# Shaping a minibinder for NADH-quinone oxidoreductase subunit C

The target is subunit C of an archaeal NADH-quinone oxidoreductase, or possibly one domain of it.

Target sequence: MKLDELKNKFGDKIEVSEDKFGEKWVRVPVDSLVDLLAFLKEQGFDHLSTITGVDTGEEILLMYHLVKFDDKGSDSVNVATKVNRDDSLASSILEVYPSALVYEREVYDLLGVKFEGHKGLKRILLPDDLPEGYHPLRKDFDPKKFEAV

Starting minibinder, 71 residues: GDKLEAEKTEKESEKDGITTEEILVRRKWKGYYYVFYQRLDYEDGKLIGVENRYYNSETKKFRYNKVNIDR

Predicted structure:
Amino acid sequence: MKLDELKNKFGDKIEVSEDKFGEKWVRVPVDSLVDLLAFLKEQGFDHLSTITGVDTGEEILLMYHLVKFDDKGSDSVNVATKVNRDDSLASSILEVYPSALVYEREVYDLLGVKFEGHKGLKRILLPDDLPEGYHPLRKDFDPKKFEAV
Amino acid sequence: GDKLEAEKTEKESEKDGITTEEILVRRKWKGYYYVFYQRLDYEDGKLIGVENRYYNSETKKFRYNKVNIDR
Repeated sequence: MKLDELKNKFGDKIEVSEDKFGEKWVRVPVDSLVDLLAFLKEQGFDHLSTITGVDTGEEILLMYHLVKFDDKGSDSVNVATKVNRDDSLASSILEVYPSALVYEREVYDLLGVKFEGHKGLKRILLPDDLPEGYHPLRKDFDPKKFEAV
Repeated sequence: GDKLEAEKTEKESEKDGITTEEILVRRKWKGYYYVFYQRLDYEDGKLIGVENRYYNSETKKFRYNKVNIDR
């Protein structure tokens, strides 16, 4: 059982669960995210489907959606971490999942999360010449603050 | 004209114990338009679902994903 191996390795640092839809979840502090993802990669979760970011108003939740393919189908796990809204910083996971390049840029673009170790982090969904701080999915986003006079 | 009529729209609704927040941001910029939609579903104050739709008319990039979350 893959969740049992996670608990054995990471112990009290993580919470593991299965949601009411049968999806497996692991909650991890941001400081342990890269180590957890590296372990999952070693366990055969080679595919990062996407990264989802949500500004809840109290924190920014980051969710990493991982898939392991085998001869009979697929197995998935979702890894969730949280960062502060005022200093939204996570370590880049590019060294583990190179495909994260595009997804980290999307999260930066929409929510303003910075990814330490992601060299050349820049917008991918919004034009490059929009003002700094233009992150439309943040709860405090006000488009009127960016109108020219 | 070129003005965006509503650059940010927020809507909250409730059905069967589920509170849904929907955020829609539309922007025109230098002849192109951009749409960002996020739907958040909450049950008992806990996030249980996220749906995202993004469109950039300049690059023709479209993103869709839906996530169901425990609790």

The site spans target strands bearing Trp25 and Thr50 to Val54, helical residues including Glu106 and Leu110, and loops from Leu125 to Phe141. The binder meets this surface with five strands.

All structures and binding outcomes here are computed, and none is measured. Each candidate applies one or more swaps to the working design, the best so far, and is compared with it. Swaps always name binder residues.

## 1. Leu47Ile

Binder Leu47, on strand 4, rests against target Val54. With isoleucine here, predicted affinity falls, and leucine stays. The new side chain keeps that contact and adds target Thr56, so the contacts alone do not explain the loss.

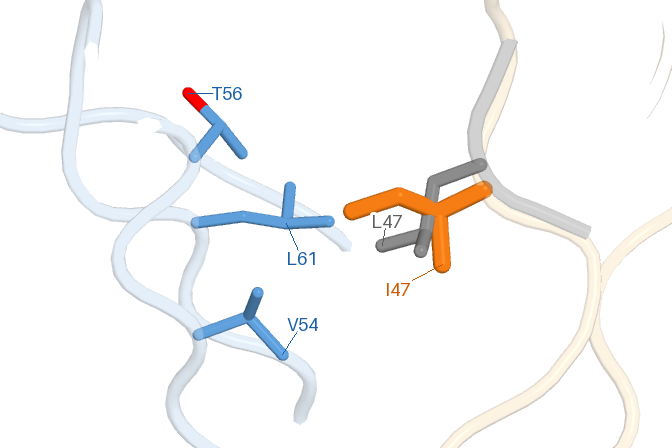
Leu47Ile, with the old side chain gray, the new one orange, and target Val54, Thr56 and Leu61 blue. The close-ups each come from a single predicted structure, whose polar contacts are dashed; only those that persist from model to model count as bonds in the text.

## 2. Gln38Asp and Asn56Phe

Binder Gln38, on strand 3, touches target Leu137 and hydrogen-bonds to the Gly53 backbone. Binder Asn56, on strand 4, bonds to the backbone of target Leu125. This candidate is far inferior by the score and is dropped. No reliable placement emerges for it. Neither new side chain normally donates a hydrogen bond, a plausible cause, though either swap could be responsible.

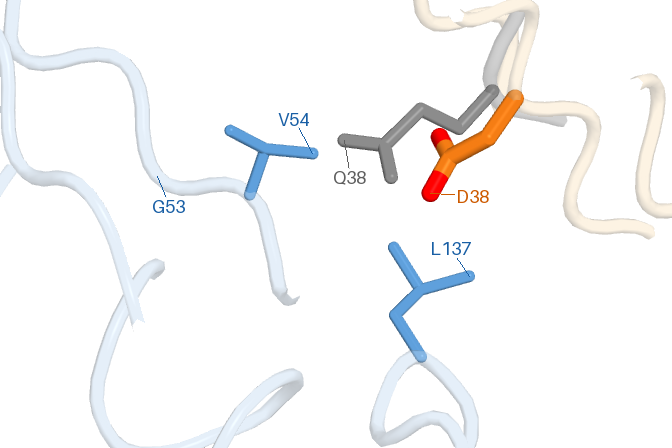
Gln38Asp beside target Gly53, Val54 and Leu137.

## 3. Val50Gln

On strand 4, binder Val50 sits against target Thr52 and Val54. Predicted affinity falls sharply with glutamine, so valine remains. The binding arrangement becomes too uncertain to assign contacts. A longer, polar side chain probably fits poorly where a compact, nonpolar one meets the target's strand.

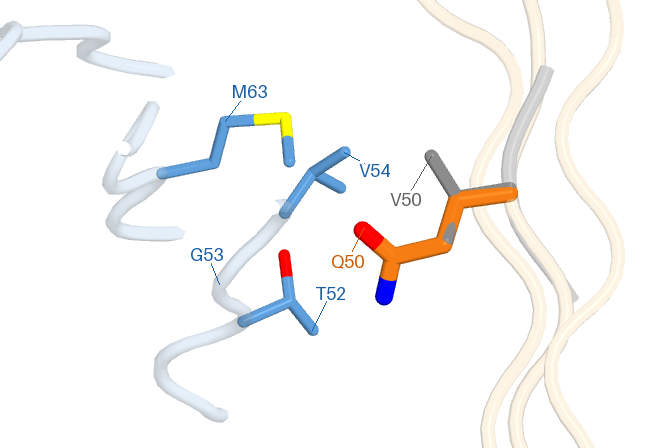
Val50Gln near target Thr52, Gly53, Val54 and Met63.

## 4. Val25Lys, Ile48Trp and Arg71Gln

Binder Val25, on strand 2, touches target Pro136 and Phe141, while binder Ile48 and Arg71 have no lasting partners. The candidate is predicted to bind much more weakly and is discarded.

Lysine keeps valine's partners and bonds to the Pro136 backbone, and the other new residues stay unengaged. However, binder Lys8 loses its hold on target Phe141 and Pro143. A charge on this nonpolar patch may be costly, but that swap is not isolated.

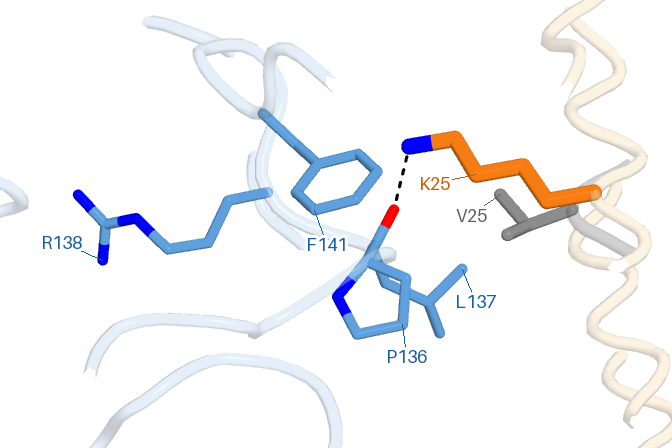
Val25Lys with target Pro136, Leu137, Arg138 and Phe141.

## 5. Phe36Ile

Binder Phe36, on strand 3, meets target Leu110, Leu126 and Pro136. Predicted affinity rises with isoleucine, and this becomes the working design.

Ile36 trades target Pro136 for Leu137. Nearby, binder Tyr34 gains target Leu126 and a hydrogen bond to Tyr134, although binder Trp29 lets go of target Asp129. The smaller, branched side chain may nest better among the leucines and let its neighbors settle differently.

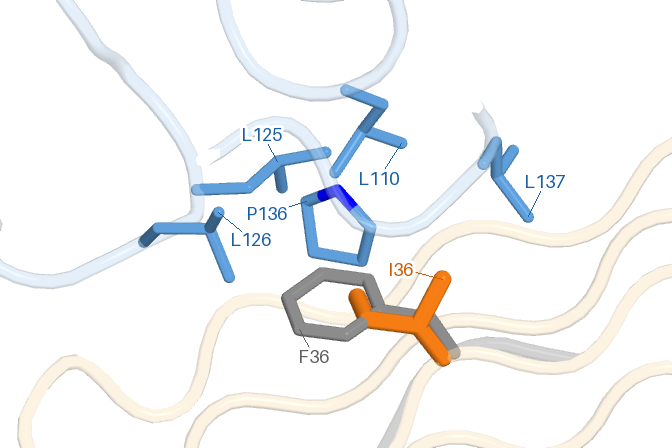
Phe36Ile among target Leu110, Leu125, Leu126, Pro136 and Leu137.

## 6. Asp2Glu and Asn68Tyr

Binder Asp2, in a loop, grazes target Ala148, and binder Asn68, on strand 5, lies against target Phe21. Predicted affinity hardly moves, and neither swap is kept. Glutamate finds no stable partner, and tyrosine only brushes target Trp25. Binder Arg71 picks up the Phe21 contact, perhaps compensating.

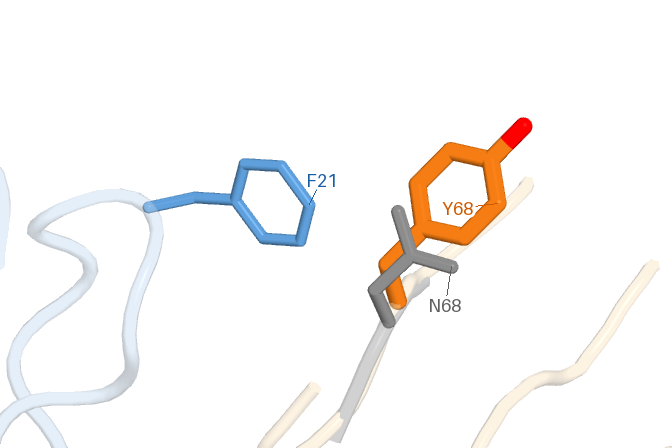
Asn68Tyr beside target Phe21.

## 7. Glu21Met, Val25Ile and Val50Pro

Binder Glu21, on strand 2, forms a salt bridge with target Lys139. Binder Val25 covers target Pro136 and Phe141, and binder Val50 covers target Thr52 and Val54. The combination is inferior by the score and is set aside.

The binder shifts: methionine loses the salt bridge, isoleucine retains only Pro136, and proline only Thr52. Proline may distort the strand, since it lacks a backbone NH, but the lost charge pair could matter too.

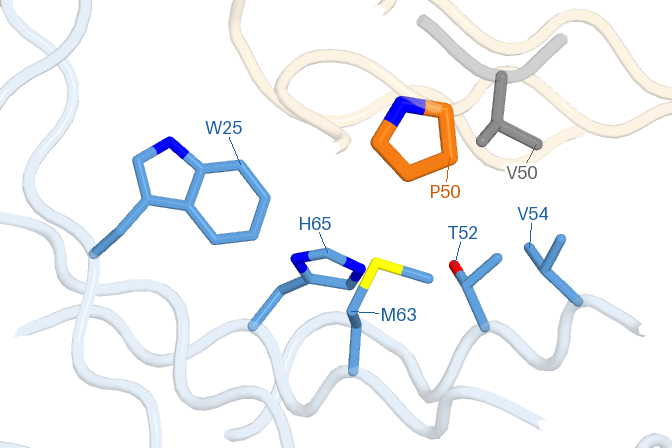
Val50Pro with target Trp25, Thr52, Val54, Met63 and His65.

## 8. Lys8Tyr and Val50Phe

On strand 1, binder Lys8 touches target Phe141 and Pro143 and bonds to the Phe141 backbone. Binder Val50 contacts target Thr52 and Val54. Predicted affinity falls, leaving the working design unchanged.

Tyrosine merely skims target Pro136 and Lys139, while phenylalanine meets target Thr50, Thr52 and Met63. The binder moves, possibly because of added bulk, the lost backbone bond, or both.

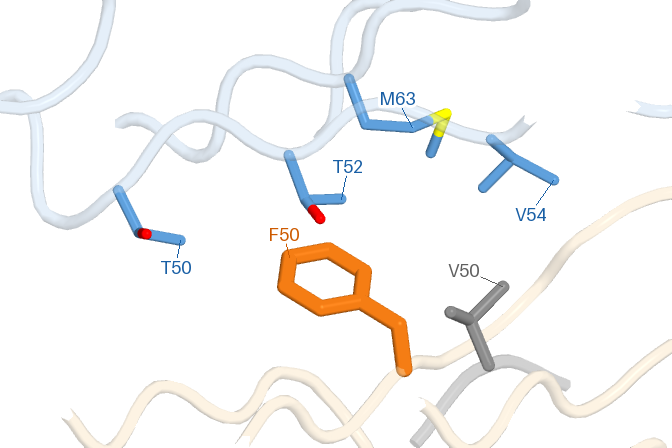
Val50Phe near target Thr50, Thr52, Val54 and Met63.

## 9. Ala6Ser

Binder Ala6, on strand 1, lies just within reach of target Tyr134 and Pro143. Serine is about level by the score and is not adopted. Its hydroxyl bonds to Tyr134, but binder Tyr54 also exchanges partners, losing target Glu106 and Leu110 while gaining Leu126. The changes may cancel.

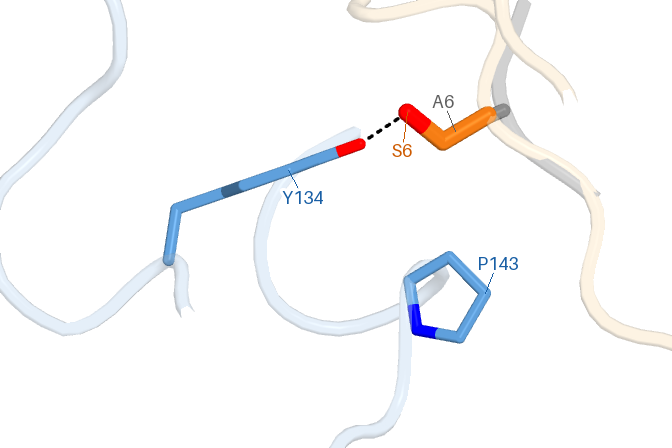
Ala6Ser with target Tyr134 and Pro143.

## 10. Ile23Lys, Tyr42Trp and Asp70Pro

Binder Ile23, on strand 2, grazes target Lys139, and binder Tyr42, on strand 3, grazes target Thr56. The binder's loop residue Asp70 touches target Asp19 and Trp25, bonds to target Ser17, and holds target Arg27 by a salt bridge and a backbone hydrogen bond. The candidate is predicted to bind more tightly, and all three swaps carry forward.

Lysine bonds to the backbone of target Pro136 and Arg138, and tryptophan lies more fully against Thr56. Proline gives up the Ser17 bond and the salt bridge but keeps the rest. An amine suits backbone carbonyls and a larger ring offers more surface, yet no single swap can be credited.

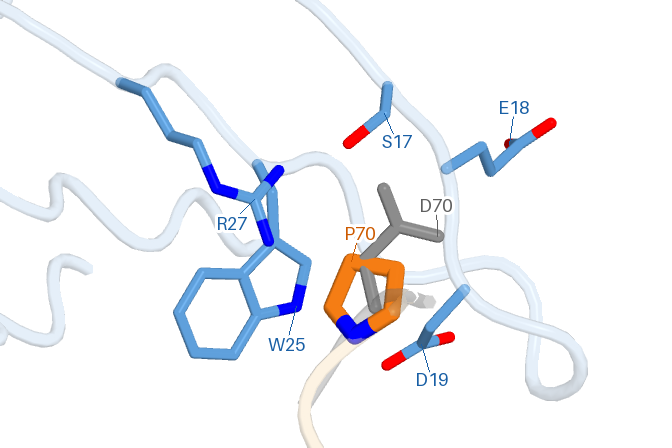
Asp70Pro beside target Ser17, Glu18, Asp19, Trp25 and Arg27.

## 11. Asn65Gln

Binder Asn65, on strand 5, hydrogen-bonds to target Thr52. Predicted affinity holds roughly steady with glutamine, so the working design stands. The longer amide bonds to target Thr50 and the Ile51 backbone, while binder Gln38 loses its bond to target Gly53. This looks like an even trade.

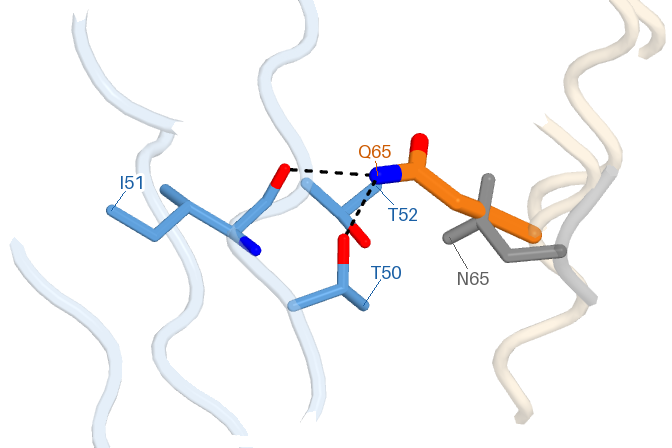
Asn65Gln alongside target Thr50, Ile51 and Thr52.

## 12. Tyr54Val, Glu58Lys and Asn68Asp

Binder Tyr54, on strand 4, spans target Glu106, Leu110, Leu125 and Leu137. The binder's loop residue Glu58 has no regular partner, and its Asn68 touches target Phe21. By the score little changes, and the swaps are left behind.

Valine keeps Leu110 and Leu125, lysine stays free, and aspartate makes only glancing contacts. Nonpolar contact with those leucines may matter more than the ring itself, unless the other swaps mask a loss.

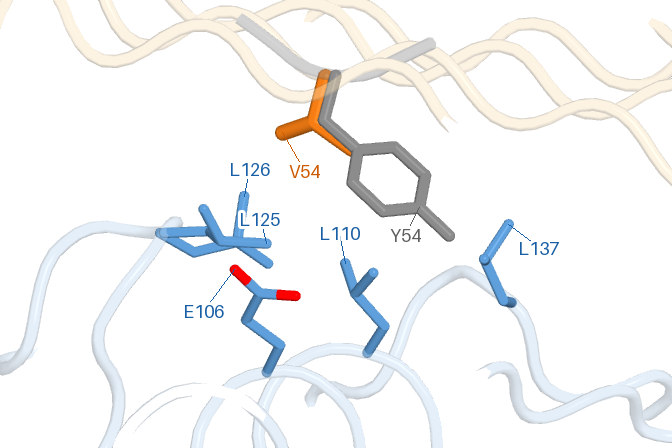
Tyr54Val with target Glu106, Leu110, Leu125, Leu126 and Leu137.

## 13. Leu40Tyr, Ile69Arg and Pro70Arg

Binder Leu40, on strand 3, touches target Val54, and binder Ile69, on strand 5, meets target Trp25 and Met63. Binder Pro70 contacts target Asp19, Trp25 and Arg27. Predicted affinity falls steeply, and the candidate is rejected.

Tyrosine keeps Val54 and bonds to target Lys139, but binder Arg69 moves to target Phe21 and binder Arg70 disengages. Lost nonpolar cover over Trp25 is a likely contributor, though the swaps are not separated.

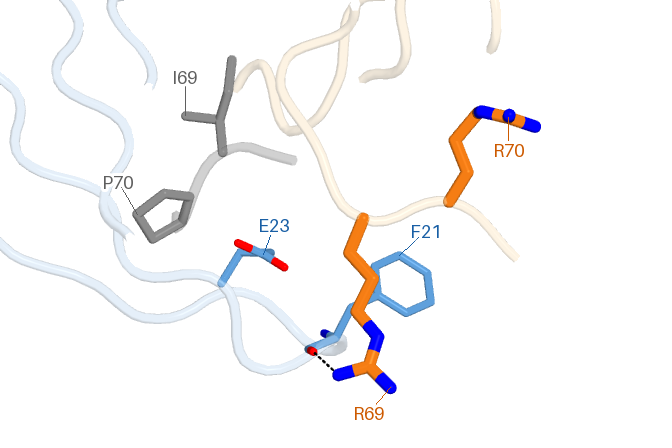
Ile69Arg and Pro70Arg near target Phe21 and Glu23, with the old binder laid onto the new pose.

## 14. Trp29Tyr

On strand 2, binder Trp29 leans on target Pro127. The tyrosine version is predicted to bind about equally well, and tryptophan stays. Tyrosine keeps Pro127 and bonds to target Asp129, while binder Tyr34 loses target Tyr134. Either aromatic ring seems adequate against the proline.

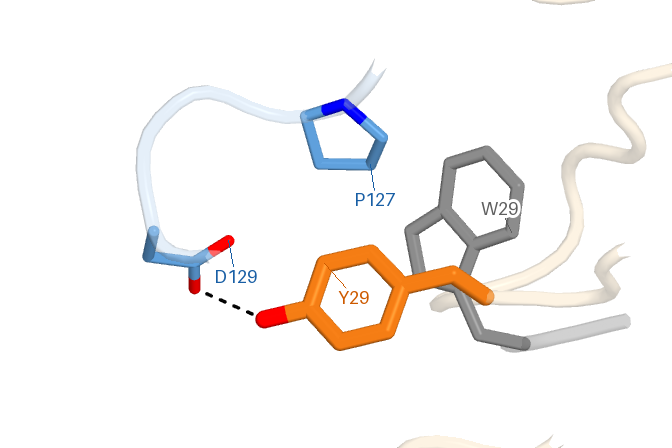
Trp29Tyr beside target Pro127 and Asp129.

## 15. Asn65Gln and Asn68Asp

These strand 5 asparagines contact target Thr52 and Phe21, respectively. Predicted affinity is essentially unchanged, so neither swap advances. Glutamine again bonds to target Thr50 and Ile51 as the bond to target Gly53 disappears. Aspartate touches target Lys20 and Phe21, suggesting that this position tolerates a charge.

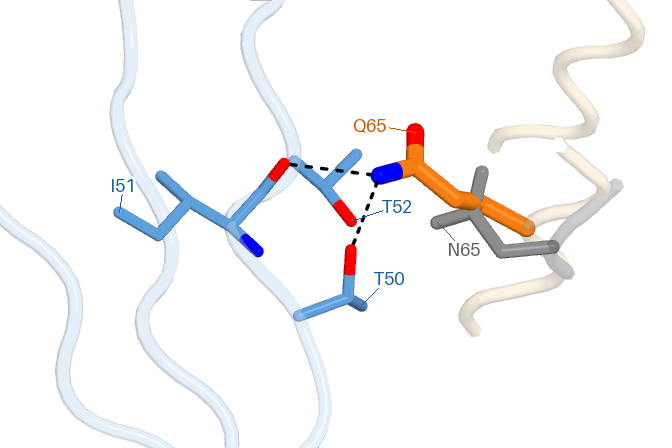
Asn65Gln facing target Thr50, Ile51 and Thr52.

## 16. Lys23Tyr, Val50Phe and Tyr54Arg

Binder Lys23 bonds to the target backbone at Pro136 and Arg138, and binder Val50 touches target Val54. Binder Tyr54 covers target Glu106, Leu110, Leu125 and Leu137. The result is far inferior by the score and is not retained.

The new tyrosine exchanges the backbone bonds for a bond to target Lys139, and phenylalanine adds target Thr52 and Met63. Arginine forms a salt bridge with Glu106 but loses Leu137. Crowding, lost backbone bonds and charge beside leucines are all possible causes.

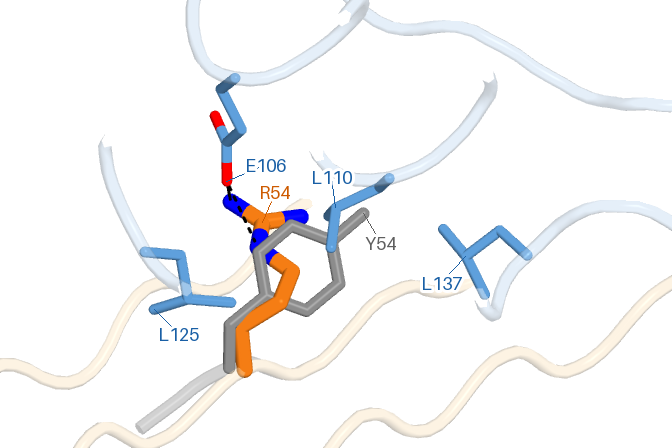
Tyr54Arg among target Glu106, Leu110, Leu125 and Leu137.

## 17. Glu21Ala, Ile36Val and Val50Phe

Binder Glu21 pairs with target Lys139, binder Ile36 sits among target Leu110, Leu125, Leu126 and Leu137, and binder Val50 meets target Val54. This candidate is predicted to bind far more weakly and is dropped.

Alanine loses the salt bridge, valine trades Leu125 and Leu126 for target Pro136, and phenylalanine leaves Val54 for target Thr52 and Met63. Val50Phe again accompanies a decline, which suggests a poor fit, although it has always come with other swaps.

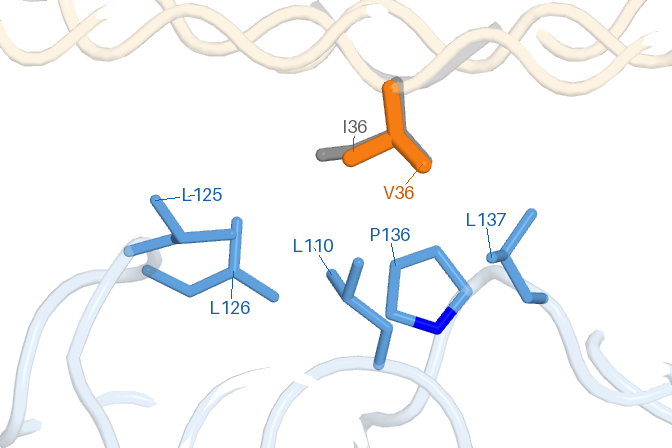
Ile36Val with target Leu110, Leu125, Leu126, Pro136 and Leu137.

## 18. Thr59Leu

Binder Thr59 sits in a loop without a persistent target contact. Leucine leaves predicted affinity about where it is and is not kept. It does reach target Leu125, but that residue already has binder partners, so further cover may add little.

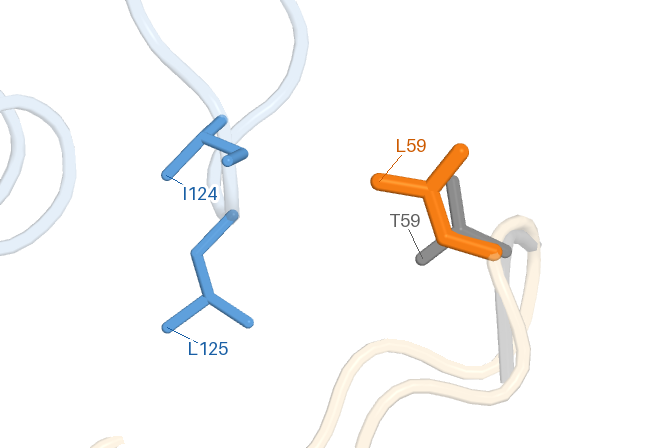
Thr59Leu near target Ile124 and Leu125.

## 19. Arg27Ile and Asn65Gln

Binder Arg27, on strand 2, only brushes target Pro127, Leu130 and Tyr134, while binder Asn65 bonds to target Thr52. The pair is superior by the score, and both swaps enter the working design.

Isoleucine settles against target Leu126 and Tyr134, and binder Trp29 regains target Asp129. Glutamine bonds to target Thr50, Thr52 and the Ile51 backbone. Because Asn65Gln alone is neutral in candidate 11, the gain probably depends on isoleucine suiting this nonpolar patch, though the two swaps may cooperate.

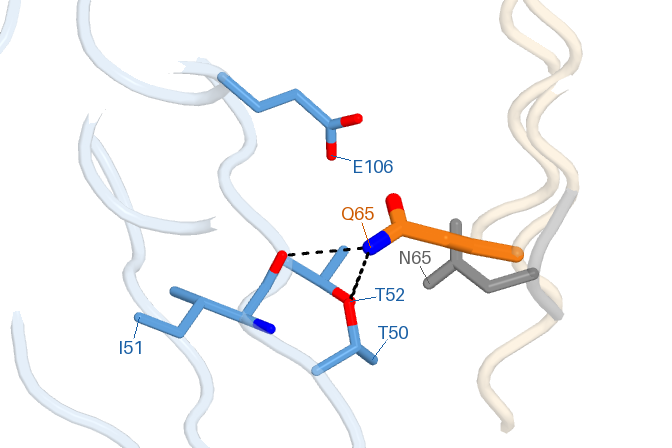
Asn65Gln with target Thr50, Ile51, Thr52 and Glu106.

## The final design

Candidate 19 is the best overall, far superior to the start by the score, with a confidently predicted interface. It carries Ile23Lys, Arg27Ile, Phe36Ile, Tyr42Trp, Asn65Gln and Asp70Pro.

Final sequence: GDKLEAEKTEKESEKDGITTEEKLVRIKWKGYYYVIYQRLDWEDGKLIGVENRYYNSETKKFRYQKVNIPR

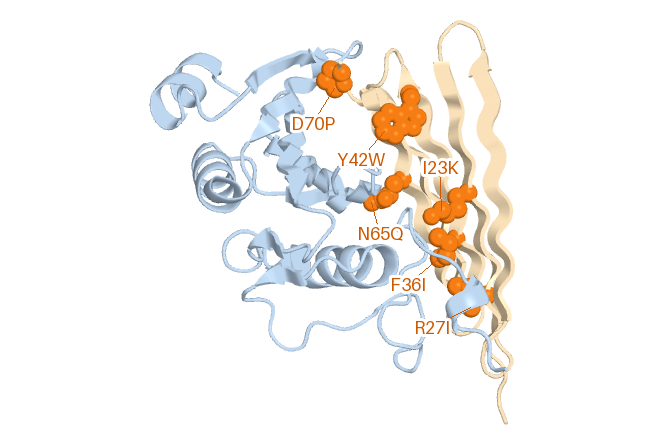
The final complex, with the target pale blue, the binder pale orange, and side chains that differ from the start as orange spheres.

## What this target wants from a binder

The predictions favor nonpolar side chains of fitting size: isoleucine at binder position 36 among the target's leucines, probably isoleucine at 27 against target Leu126 and Tyr134, and compact valine at 50 beside target Val54. Evidence from combined swaps also supports binder Ile69 and Pro70 over target Trp25, and binder Trp42 against target Thr56.

Around these, the favored designs keep binder Lys8 and Lys23 bonded to the target's loop backbone and binder Glu21 paired with target Lys139, though none is tested alone. Binder position 29 accepts tryptophan or tyrosine, 65 accepts either amide, and 6, 59 and 68 appear tolerant.

The predictions disfavor glutamine at binder position 50, as well as combinations that put proline or phenylalanine there, remove the amides at 38 and 56, or bring positive charge to 25, 54, 69 or 70. An added contact does not by itself raise predicted affinity, so each swap is best judged by what the whole interface gains and loses.